Reading a nanobody interface with a YCII-related protein

The surface this nanobody covers is a stretch of helix and the loop that follows it, on a YCII-related domain-containing protein from Solirubrobacterales. Every structure and every effect on binding described here is computed, and none is measured.

Target: MPSFLFSFRAPRDYAPTADTRADWNGFFQGLSPHLEDIGNPIFSRQSVGETGGATVLGGYTLINAGSLEEARELAAGCPLVTRGGGVEIGEITPLSEMPGATRAGSQTTTA

Starting nanobody: DVQLQASGGGSVQAGGSLRLSCVASQNISRFILTGWYRQVPGSQRERVALIFKDDIDYAGSVEGRFTISRDNAKNSIYLQMNNLKPEDSAVYYCRAVTNKGYWGQGTQVTVSS

Here is the predicted structure of the unmutated complex.
Amino acid sequence: MPSFLFSFRAPRDYAPTADTRADWNGFFQGLSPHLEDIGNPIFSRQSVGETGGATVLGGYTLINAGSLEEARELAAGCPLVTRGGGVEIGEITPLSEMPGATRAGSQTTTA
Amino acid sequence: DVQLQASGGGSVQAGGSLRLSCVASQNISRFILTGWYRQVPGSQRERVALIFKDDIDYAGSVEGRFTISRDNAKNSIYLQMNNLKPEDSAVYYCRAVTNKGYWGQGTQVTVSS
Repeated sequence: MPSFLFSFRAPRDYAPTADTRADWNGFFQGLSPHLEDIGNPIFSRQSVGETGGATVLGGYTLINAGSLEEARELAAGCPLVTRGGGVEIGEITPLSEMPGATRAGSQTTTA
Repeated sequence: DVQLQASGGGSVQAGGSLRLSCVASQNISRFILTGWYRQVPGSQRERVALIFKDDIDYAGSVEGRFTISRDNAKNSIYLQMNNLKPEDSAVYYCRAVTNKGYWGQGTQVTVSS
């Protein structure tokens, strides 16, 4: 089953409250059968190069879903979506499935 | 790595009761989420009951009939199923998340009308 990264994009003034905690709990309960890794919040960050605009990296979750569209539907309940943030969703391609002679899918020194 | 071993399934007549057990290979106080899902052939696994941090959540179809609990000393999660109905027939899977998610192997529940 394909894996997807949920990269949580928070507004710069985002702060946890009792209400946001309840919303996050409900979100993760709804994700429960799909969780590969519930992930962690991220509070300290830096950037190199062009990485974004009005939102910041606030955390991540790894999930399993049948398609990118299913992953998008699962992400729609994220509390950040109604609070000036959102979720950037990526389908993960394992290195072992990368094409070409320079691919590091054999777990060589680049891994 | 966490192993989960579910047991307690079986056959029972409608209106009967069963108690499912799930034993974890690690201290369950480390789990952020624990609970039970069920599956009938050809369907996706559906939520039955979850403990997430301090919150307990039940599927509407089982609320009032099923009770989830934990015993940290025995590294066990339980599902007490009362007033069973034929539509409760399924394979029941325990679920646990430390950060990584784990499934048990499942235990069959069959309810005769």

Numbering runs sequentially along each chain, with no antibody scheme. Each candidate mutates the template, the best design so far, and is compared with it. Mutated residues belong to the nanobody, and the residues they contact belong to the target.

The first candidate changes Thr34 to Ile in CDR1 and Asp57 to Ser in CDR2. Thr34 has no steady target contact, and Asp57 grazes Gln29. Is this a gain or a loss for binding?

Result: Seemingly a gain, by prediction. Ser57 hydrogen-bonds to Gln29, while Ile34 makes no steady contact. The hydroxyl may suit the glutamine amide, though neither mutation is tested alone. Both enter the template.

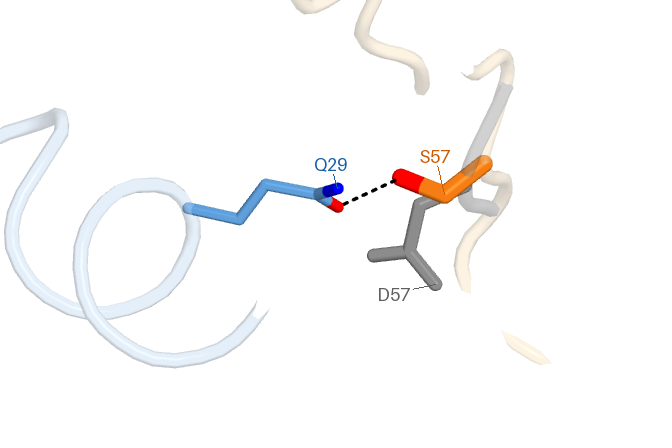
Asp57 to Ser beside target Gln29, with the old side chain gray, the new one orange and the target blue. In every panel, a dashed line is a polar contact in that particular model; the discussion ignores those that don't recur across predictions.

Next come Ile32 to Tyr in CDR1 and Arg95 to Phe in CDR3. Ile32 rests against Ile38, and Arg95 hydrogen-bonds to the backbone of Ser32 and Leu35. Would you rate the pair positive, negative or null for affinity?

Result: Strongly negative, the prediction says, with no reliable binding position. Phenylalanine cannot donate arginine's hydrogen bonds, and tyrosine may crowd Ile38. The template stays.

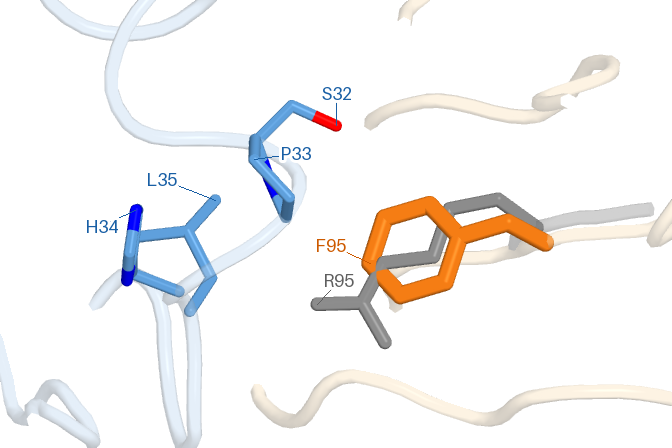
Arg95 to Phe, laid onto the template's pose, near target Ser32, Pro33, His34 and Leu35.

Now take Leu50 to Ser in CDR2 and Asn99 to Leu in CDR3. Leu50 brushes Gln29 and Ser32. Asn99 hydrogen-bonds to Asp37 and the Gly39 backbone, and lies against Ile38, pairing with it backbone to backbone. Will the target be bound less tightly?

Result: No, about equally tightly, as modelled. Ser50 hydrogen-bonds to Gln29, and Leu99 keeps the backbone pairing while leaning on Asp37 and Gly39. Nanobody Gln44 gains a bond to target Glu70, but Ser57 loses its bond to Gln29. Such trades may cancel, and the template stays.

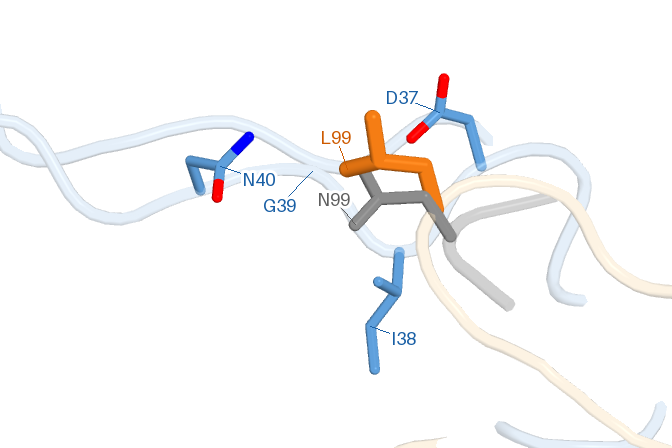
Asn99 to Leu beside target Asp37, Ile38, Gly39 and Asn40.

This candidate combines Phe52 to Leu in CDR2 with Arg95 to Ser. Phe52 sits against Asn25, Phe28, Gln29 and Ile38, and Arg95 bonds to the target backbone. How well does it bind?

Result: Probably far less well, since the computation cannot place it with confidence. Leucine offers less surface than the ring, and serine is likely too short to reach that backbone. Neither is kept.

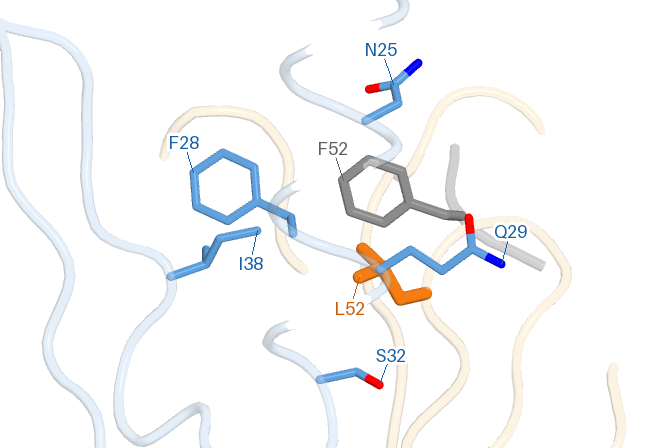
Phe52 to Leu among target Asn25, Phe28, Gln29, Ser32 and Ile38.

Consider Ile32 to Leu with Asn99 to Arg. Both original residues touch Ile38, and Asn99 also bonds to Asp37 and Gly39. In your view, is this a gain or a loss?

Result: A large predicted loss, with no dependable pose. Arginine could in principle pair with Asp37, but may be too long here, and leucine branches differently from isoleucine. The template is unchanged.

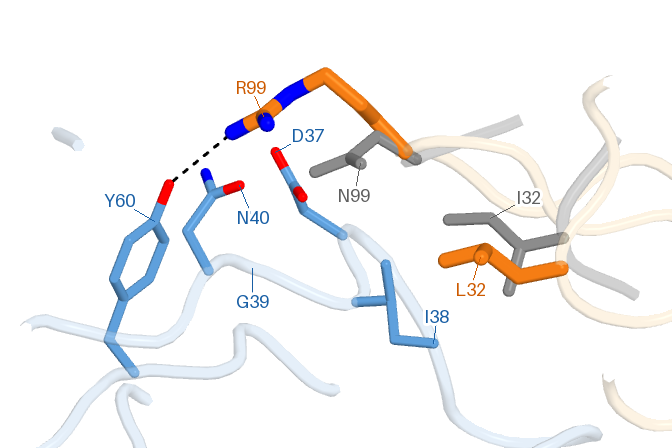
Asn99 to Arg and Ile32 to Leu, with target Asp37, Ile38, Gly39, Asn40 and Tyr60.

Next are Ile32 to Met and, in CDR2, Lys53 to Ile. Ile32 meets Ile38, while Lys53 only skims Asn25. Is the effect on affinity positive, negative or null?

Result: Negative, most likely, in the model. Met32 has no steady target contact, and Ile53 skims Asn25 as lysine did. The lost hydrophobic contact with Ile38 is a plausible cause. The pair is dropped.

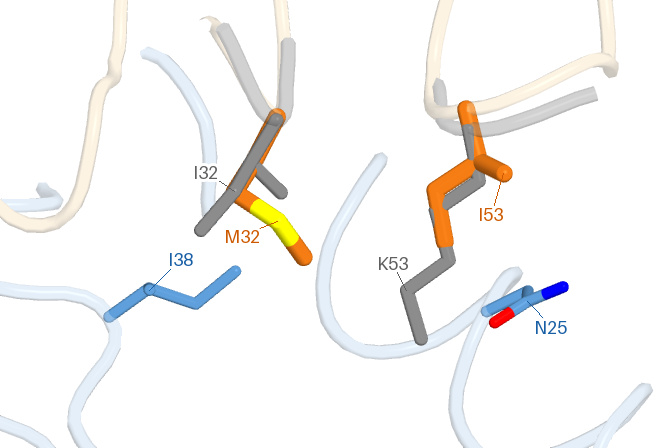
Lys53 to Ile and Ile32 to Met, with target Asn25 and Ile38.

Take Phe52 to Gly and Asp55 to Glu, both in CDR2. Phe52 bridges the helix and Ile38, and Asp55 hydrogen-bonds to Asn25. Will the target be held less tightly?

Result: Yes, far less tightly, by prediction, and no clear pose emerges. Glycine removes the whole ring, probably leaving a gap, while glutamate pushes the acid group farther out. The template stands.

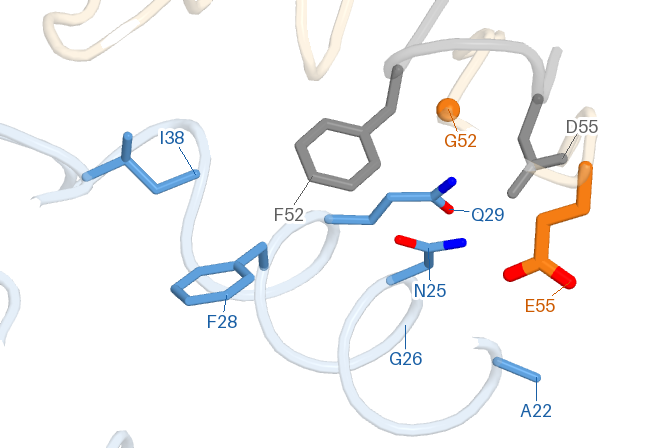
Phe52 to Gly and Asp55 to Glu, near target Asn25, Phe28, Gln29 and Ile38.

Now try Leu50 to Pro and Asn99 to Asp. Leu50 lightly touches Gln29 and Ser32, and Asn99 bonds along Asp37, Ile38 and Gly39. How well does this nanobody bind?

Result: Much less well is the expectation, and its placement is uncertain. Aspartate has asparagine's shape, but lacks its side-chain hydrogen-bond donor and may be repelled by Asp37. Proline's share cannot be separated here. The candidate is set aside.

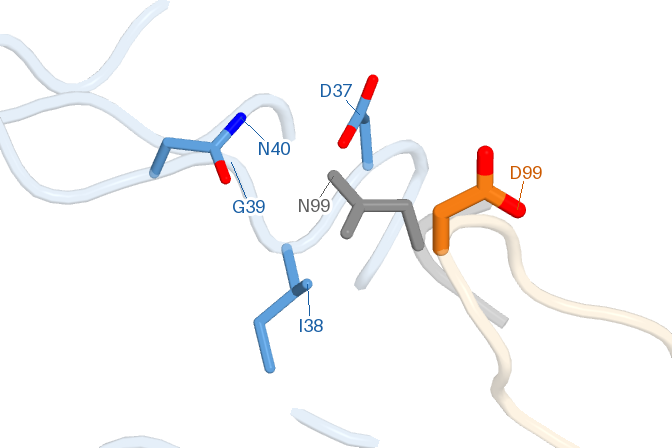
Asn99 to Asp beside target Asp37, Ile38, Gly39 and Asn40.

This candidate pairs Phe52 to Leu with Asn99 to Glu. Phe52 covers the patch around Phe28, and Asn99 holds the loop around Ile38. Is it a gain or a loss?

Result: Seemingly a large loss, and the modelled nanobody takes a different pose. Leu52 now meets Arg72, while Glu99 hydrogen-bonds to Thr82 and sits near the like charge of Asp23. The move suggests that the original fit has been spoiled. The template stays.

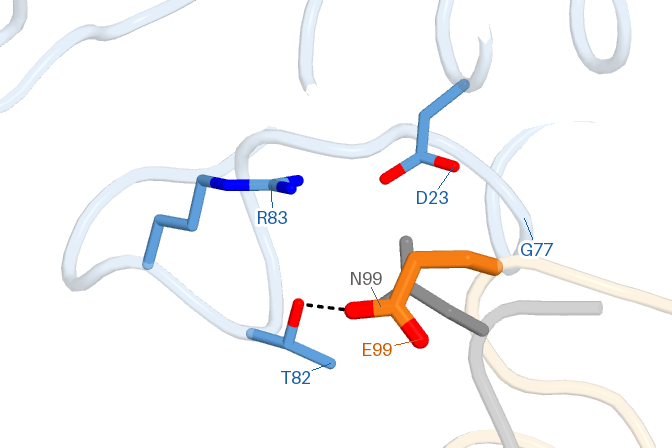
Asn99 to Glu, with the old binder laid onto the new pose, near target Asp23, Gly77, Thr82 and Arg83.

Next come Ile32 to Val and Phe52 to Asp. Both original side chains touch Ile38, and Phe52 also reaches Asn25, Phe28 and Gln29. Would you rate this positive, negative or null?

Result: Strongly negative for predicted affinity, with no trustworthy pose. Aspartate would put a charge against hydrophobic Phe28 and Ile38, and valine shortens the other contact with Ile38. Neither is kept.

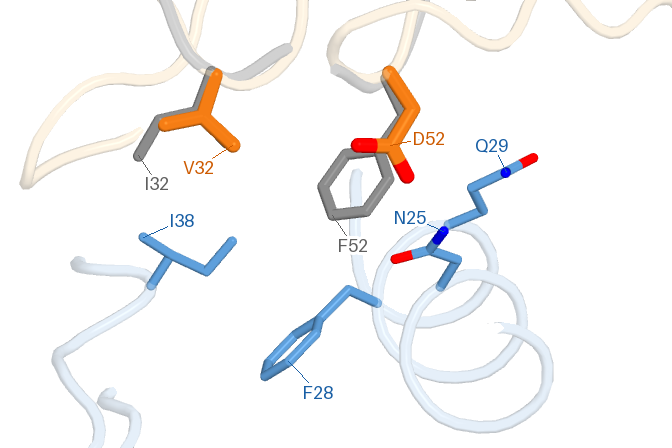
Phe52 to Asp and Ile32 to Val, laid onto the template's pose, with target Asn25, Phe28, Gln29 and Ile38.

Consider Phe52 to Gln with Asp55 to Ser. The ring of Phe52 lies along the helix, where Asp55 bonds to Asn25. Will binding be looser?

Result: Yes, much looser, as computed, and the nanobody finds no settled position. Glutamine probably cannot replace a broad nonpolar face, and serine may fall short of Asn25. The template is unchanged.

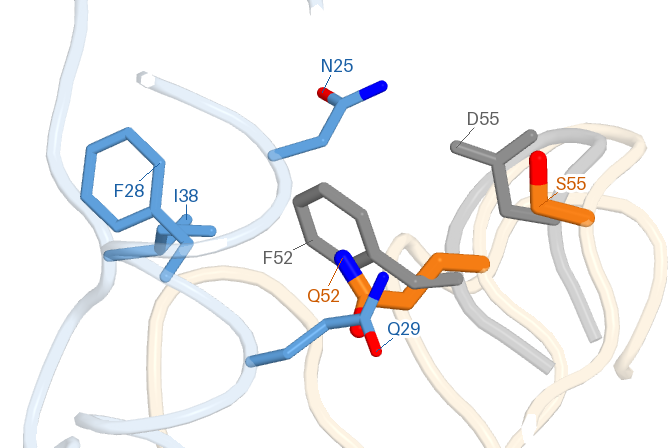
Phe52 to Gln and Asp55 to Ser, laid onto the template's pose, with target Asn25, Phe28, Gln29 and Ile38.

Now take Leu50 to Tyr and Phe52 to Tyr. Leu50 grazes Gln29 and Ser32, and Phe52 contacts Asn25, Phe28, Gln29 and Ile38. How well does this candidate bind?

Result: Probably far less well, according to the model. Tyr50 lies against Gln29 and hydrogen-bonds to it, but Tyr52 touches only Asn25 and Phe28. Nanobody Asp55 and Ser57 lose their hydrogen bonds. Two neighboring rings may crowd each other, and the template stays.

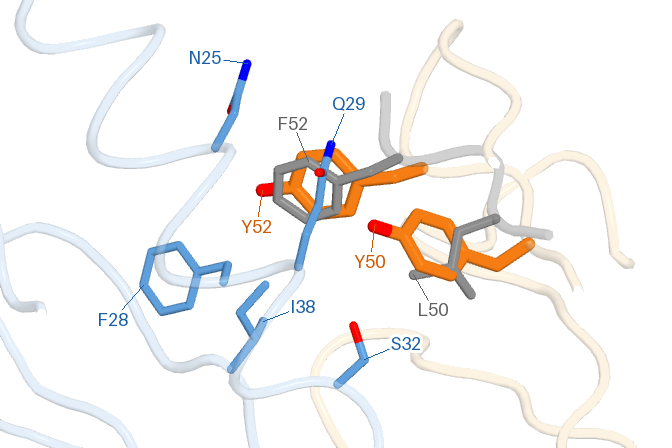
Phe52 to Tyr and Leu50 to Tyr, with target Asn25, Phe28, Gln29, Ser32 and Ile38.

This candidate combines Leu50 to Pro with Phe52 to Tyr, starting from the same light contact at 50 and broad contact at 52. Would you call it a gain or a loss?

Result: A predicted gain. Pro50 only brushes Gln29 and Ser32, and Tyr52 keeps all of phenylalanine's partners. Nanobody Gln44 bonds to Glu70, Tyr37 settles against target Ser32, and the Asp55 backbone bonds to Gln29, though Ser57 loses its bond there and Val97 leaves Leu35.

The previous candidate differs only at 50, so bulk there likely caused its loss. Proline's acceptance here also points toward Asp99 as the earlier problem in that pairing. Pro50 and Tyr52 join the template.

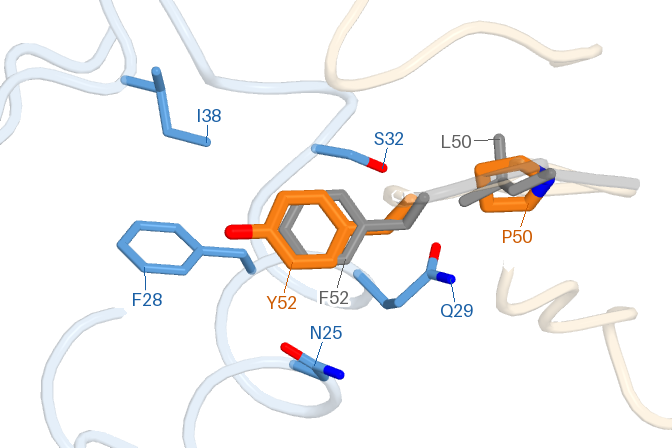
Phe52 to Tyr and Leu50 to Pro, with target Asn25, Phe28, Gln29, Ser32 and Ile38.

Next are Tyr52 to Pro and Asp55 to Glu. Tyr52 spans the helix and Ile38, and Asp55 bonds to Gln29 through its own backbone. Is the pair positive, negative or null for affinity?

Result: Strongly negative, most likely, as no convincing pose is predicted. Proline removes the aromatic surface and may distort CDR2. Glutamate's part is unclear, and the template stands.

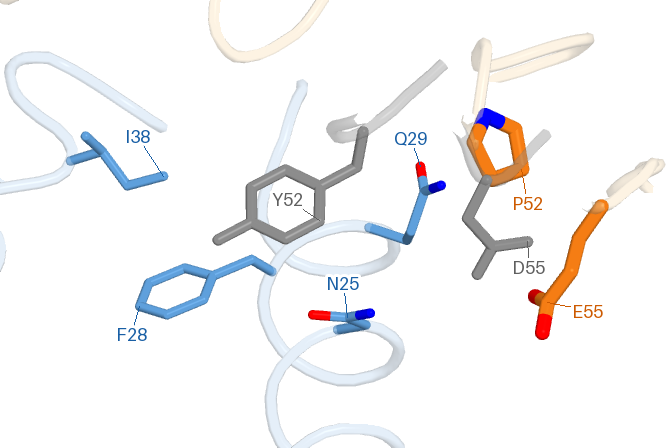
Tyr52 to Pro and Asp55 to Glu, laid onto the template's pose, with target Asn25, Phe28, Gln29 and Ile38.

Now try Pro50 to Thr and, in CDR3, Lys100 to Arg. Pro50 brushes Gln29 and Ser32, and Lys100 skims Glu36 and Asp37. Will the target be bound less tightly?

Result: No, more tightly, by prediction. Thr50 nestles against Gln29 and hydrogen-bonds to it, while Arg100 remains a glancing contact. Asp55 now bonds to Gln29 through its side chain, and Arg95 gains a bond to the Pro33 backbone. Threonine may supply a hydroxyl without crowding Tyr52, though arginine could share the credit. Both enter the template.

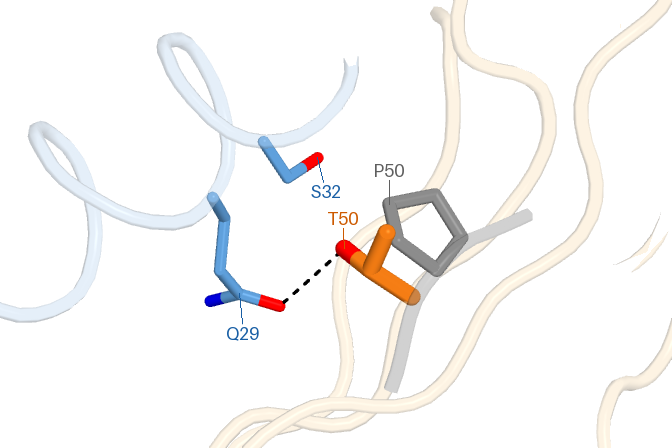
Pro50 to Thr beside target Gln29 and Ser32.

Consider Arg95 to Pro with Val97 to Ala, both in CDR3. Arg95 bonds to the backbone of Pro33 and Leu35, and Val97 rests on Ile38. How well does this nanobody bind?

Result: Far less well, the computation suggests, with no reliable placement. Proline cannot make arginine's bonds, and alanine offers Ile38 less hydrophobic surface. The pair is dropped.

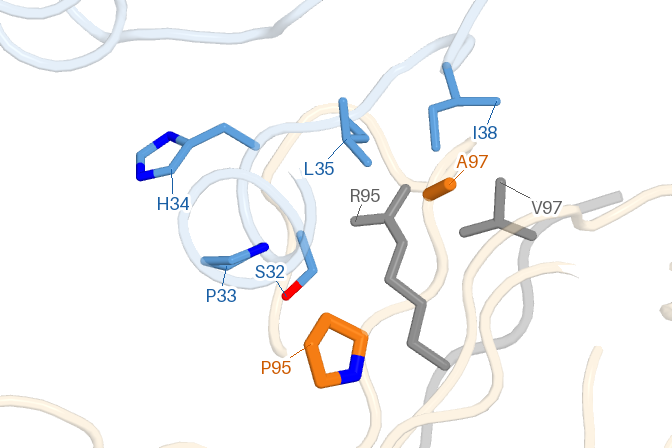
Arg95 to Pro and Val97 to Ala, laid onto the template's pose, with target Ser32, Pro33, His34, Leu35 and Ile38.

Take Ile56 to Val in CDR2 and Asn99 to Tyr. Ile56 grazes Gln29, and Asn99 bonds to Asp37 and the backbone of Ile38 and Gly39. Is this a gain or a loss?

Result: Seemingly a large loss in modelled binding. Val56 still grazes Gln29, but Tyr99 keeps only the backbone pairing with Ile38, and Thr50 no longer nestles against Gln29. Leu99 also gave up asparagine's side-chain bonds without a net loss, so poor fit of the ring may matter more. The template stays.

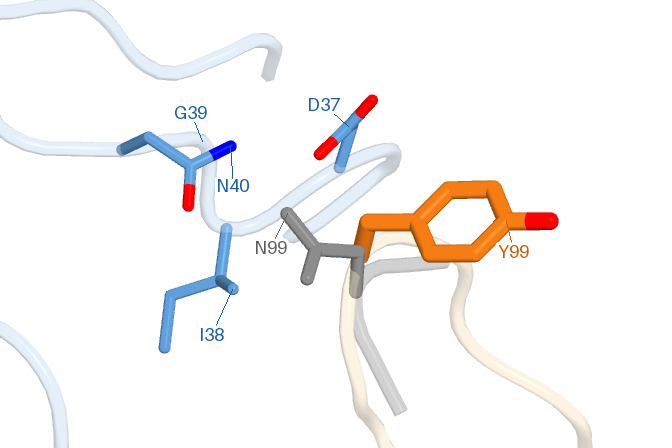
Asn99 to Tyr beside target Asp37, Ile38, Gly39 and Asn40.

The best design overall is this template, which carries Thr34 to Ile, Leu50 to Thr, Phe52 to Tyr, Asp57 to Ser and Lys100 to Arg. It is predicted to bind far better than the starting nanobody, with a confidently modelled interface.

Final nanobody: DVQLQASGGGSVQAGGSLRLSCVASQNISRFILIGWYRQVPGSQRERVATIYKDDISYAGSVEGRFTISRDNAKNSIYLQMNNLKPEDSAVYYCRAVTNRGYWGQGTQVTVSS

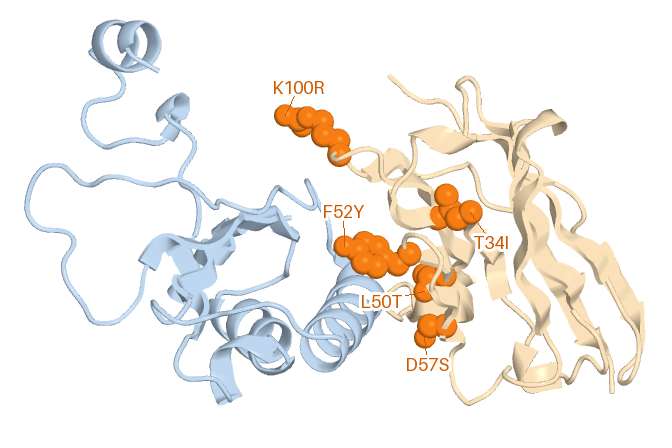
The whole final complex, with the target pale blue, the nanobody pale orange and side chains that differ from the start as orange spheres.

What does this target want? Mutations always come in pairs here, so most preferences are inferences. Against the helix, the predictions favor an aromatic ring at nanobody position 52, covering target Asn25, Phe28, Gln29 and Ile38. Beside it they favor a compact residue at 50, with Thr50 and Asp55 bonding to Gln29. Framework Tyr37 and Trp103 cover target Pro33, and Gln44 reaches Glu70, though none of these three is varied.

Along the target's loop, the predictions favor Arg95 for bonding to the backbone, and the branched hydrophobic Ile32 and Val97 against Ile38. Nanobody positions 99 and 101 pair backbone to backbone with Ile38 and Glu36, and 99 seems to need a neutral, modest side chain, with asparagine retained and leucine tolerated. The predictions disfavor losing the ring at 52, placing a second ring at 50, replacing Arg95 or Ile32, and putting charge or aromatic bulk at 99.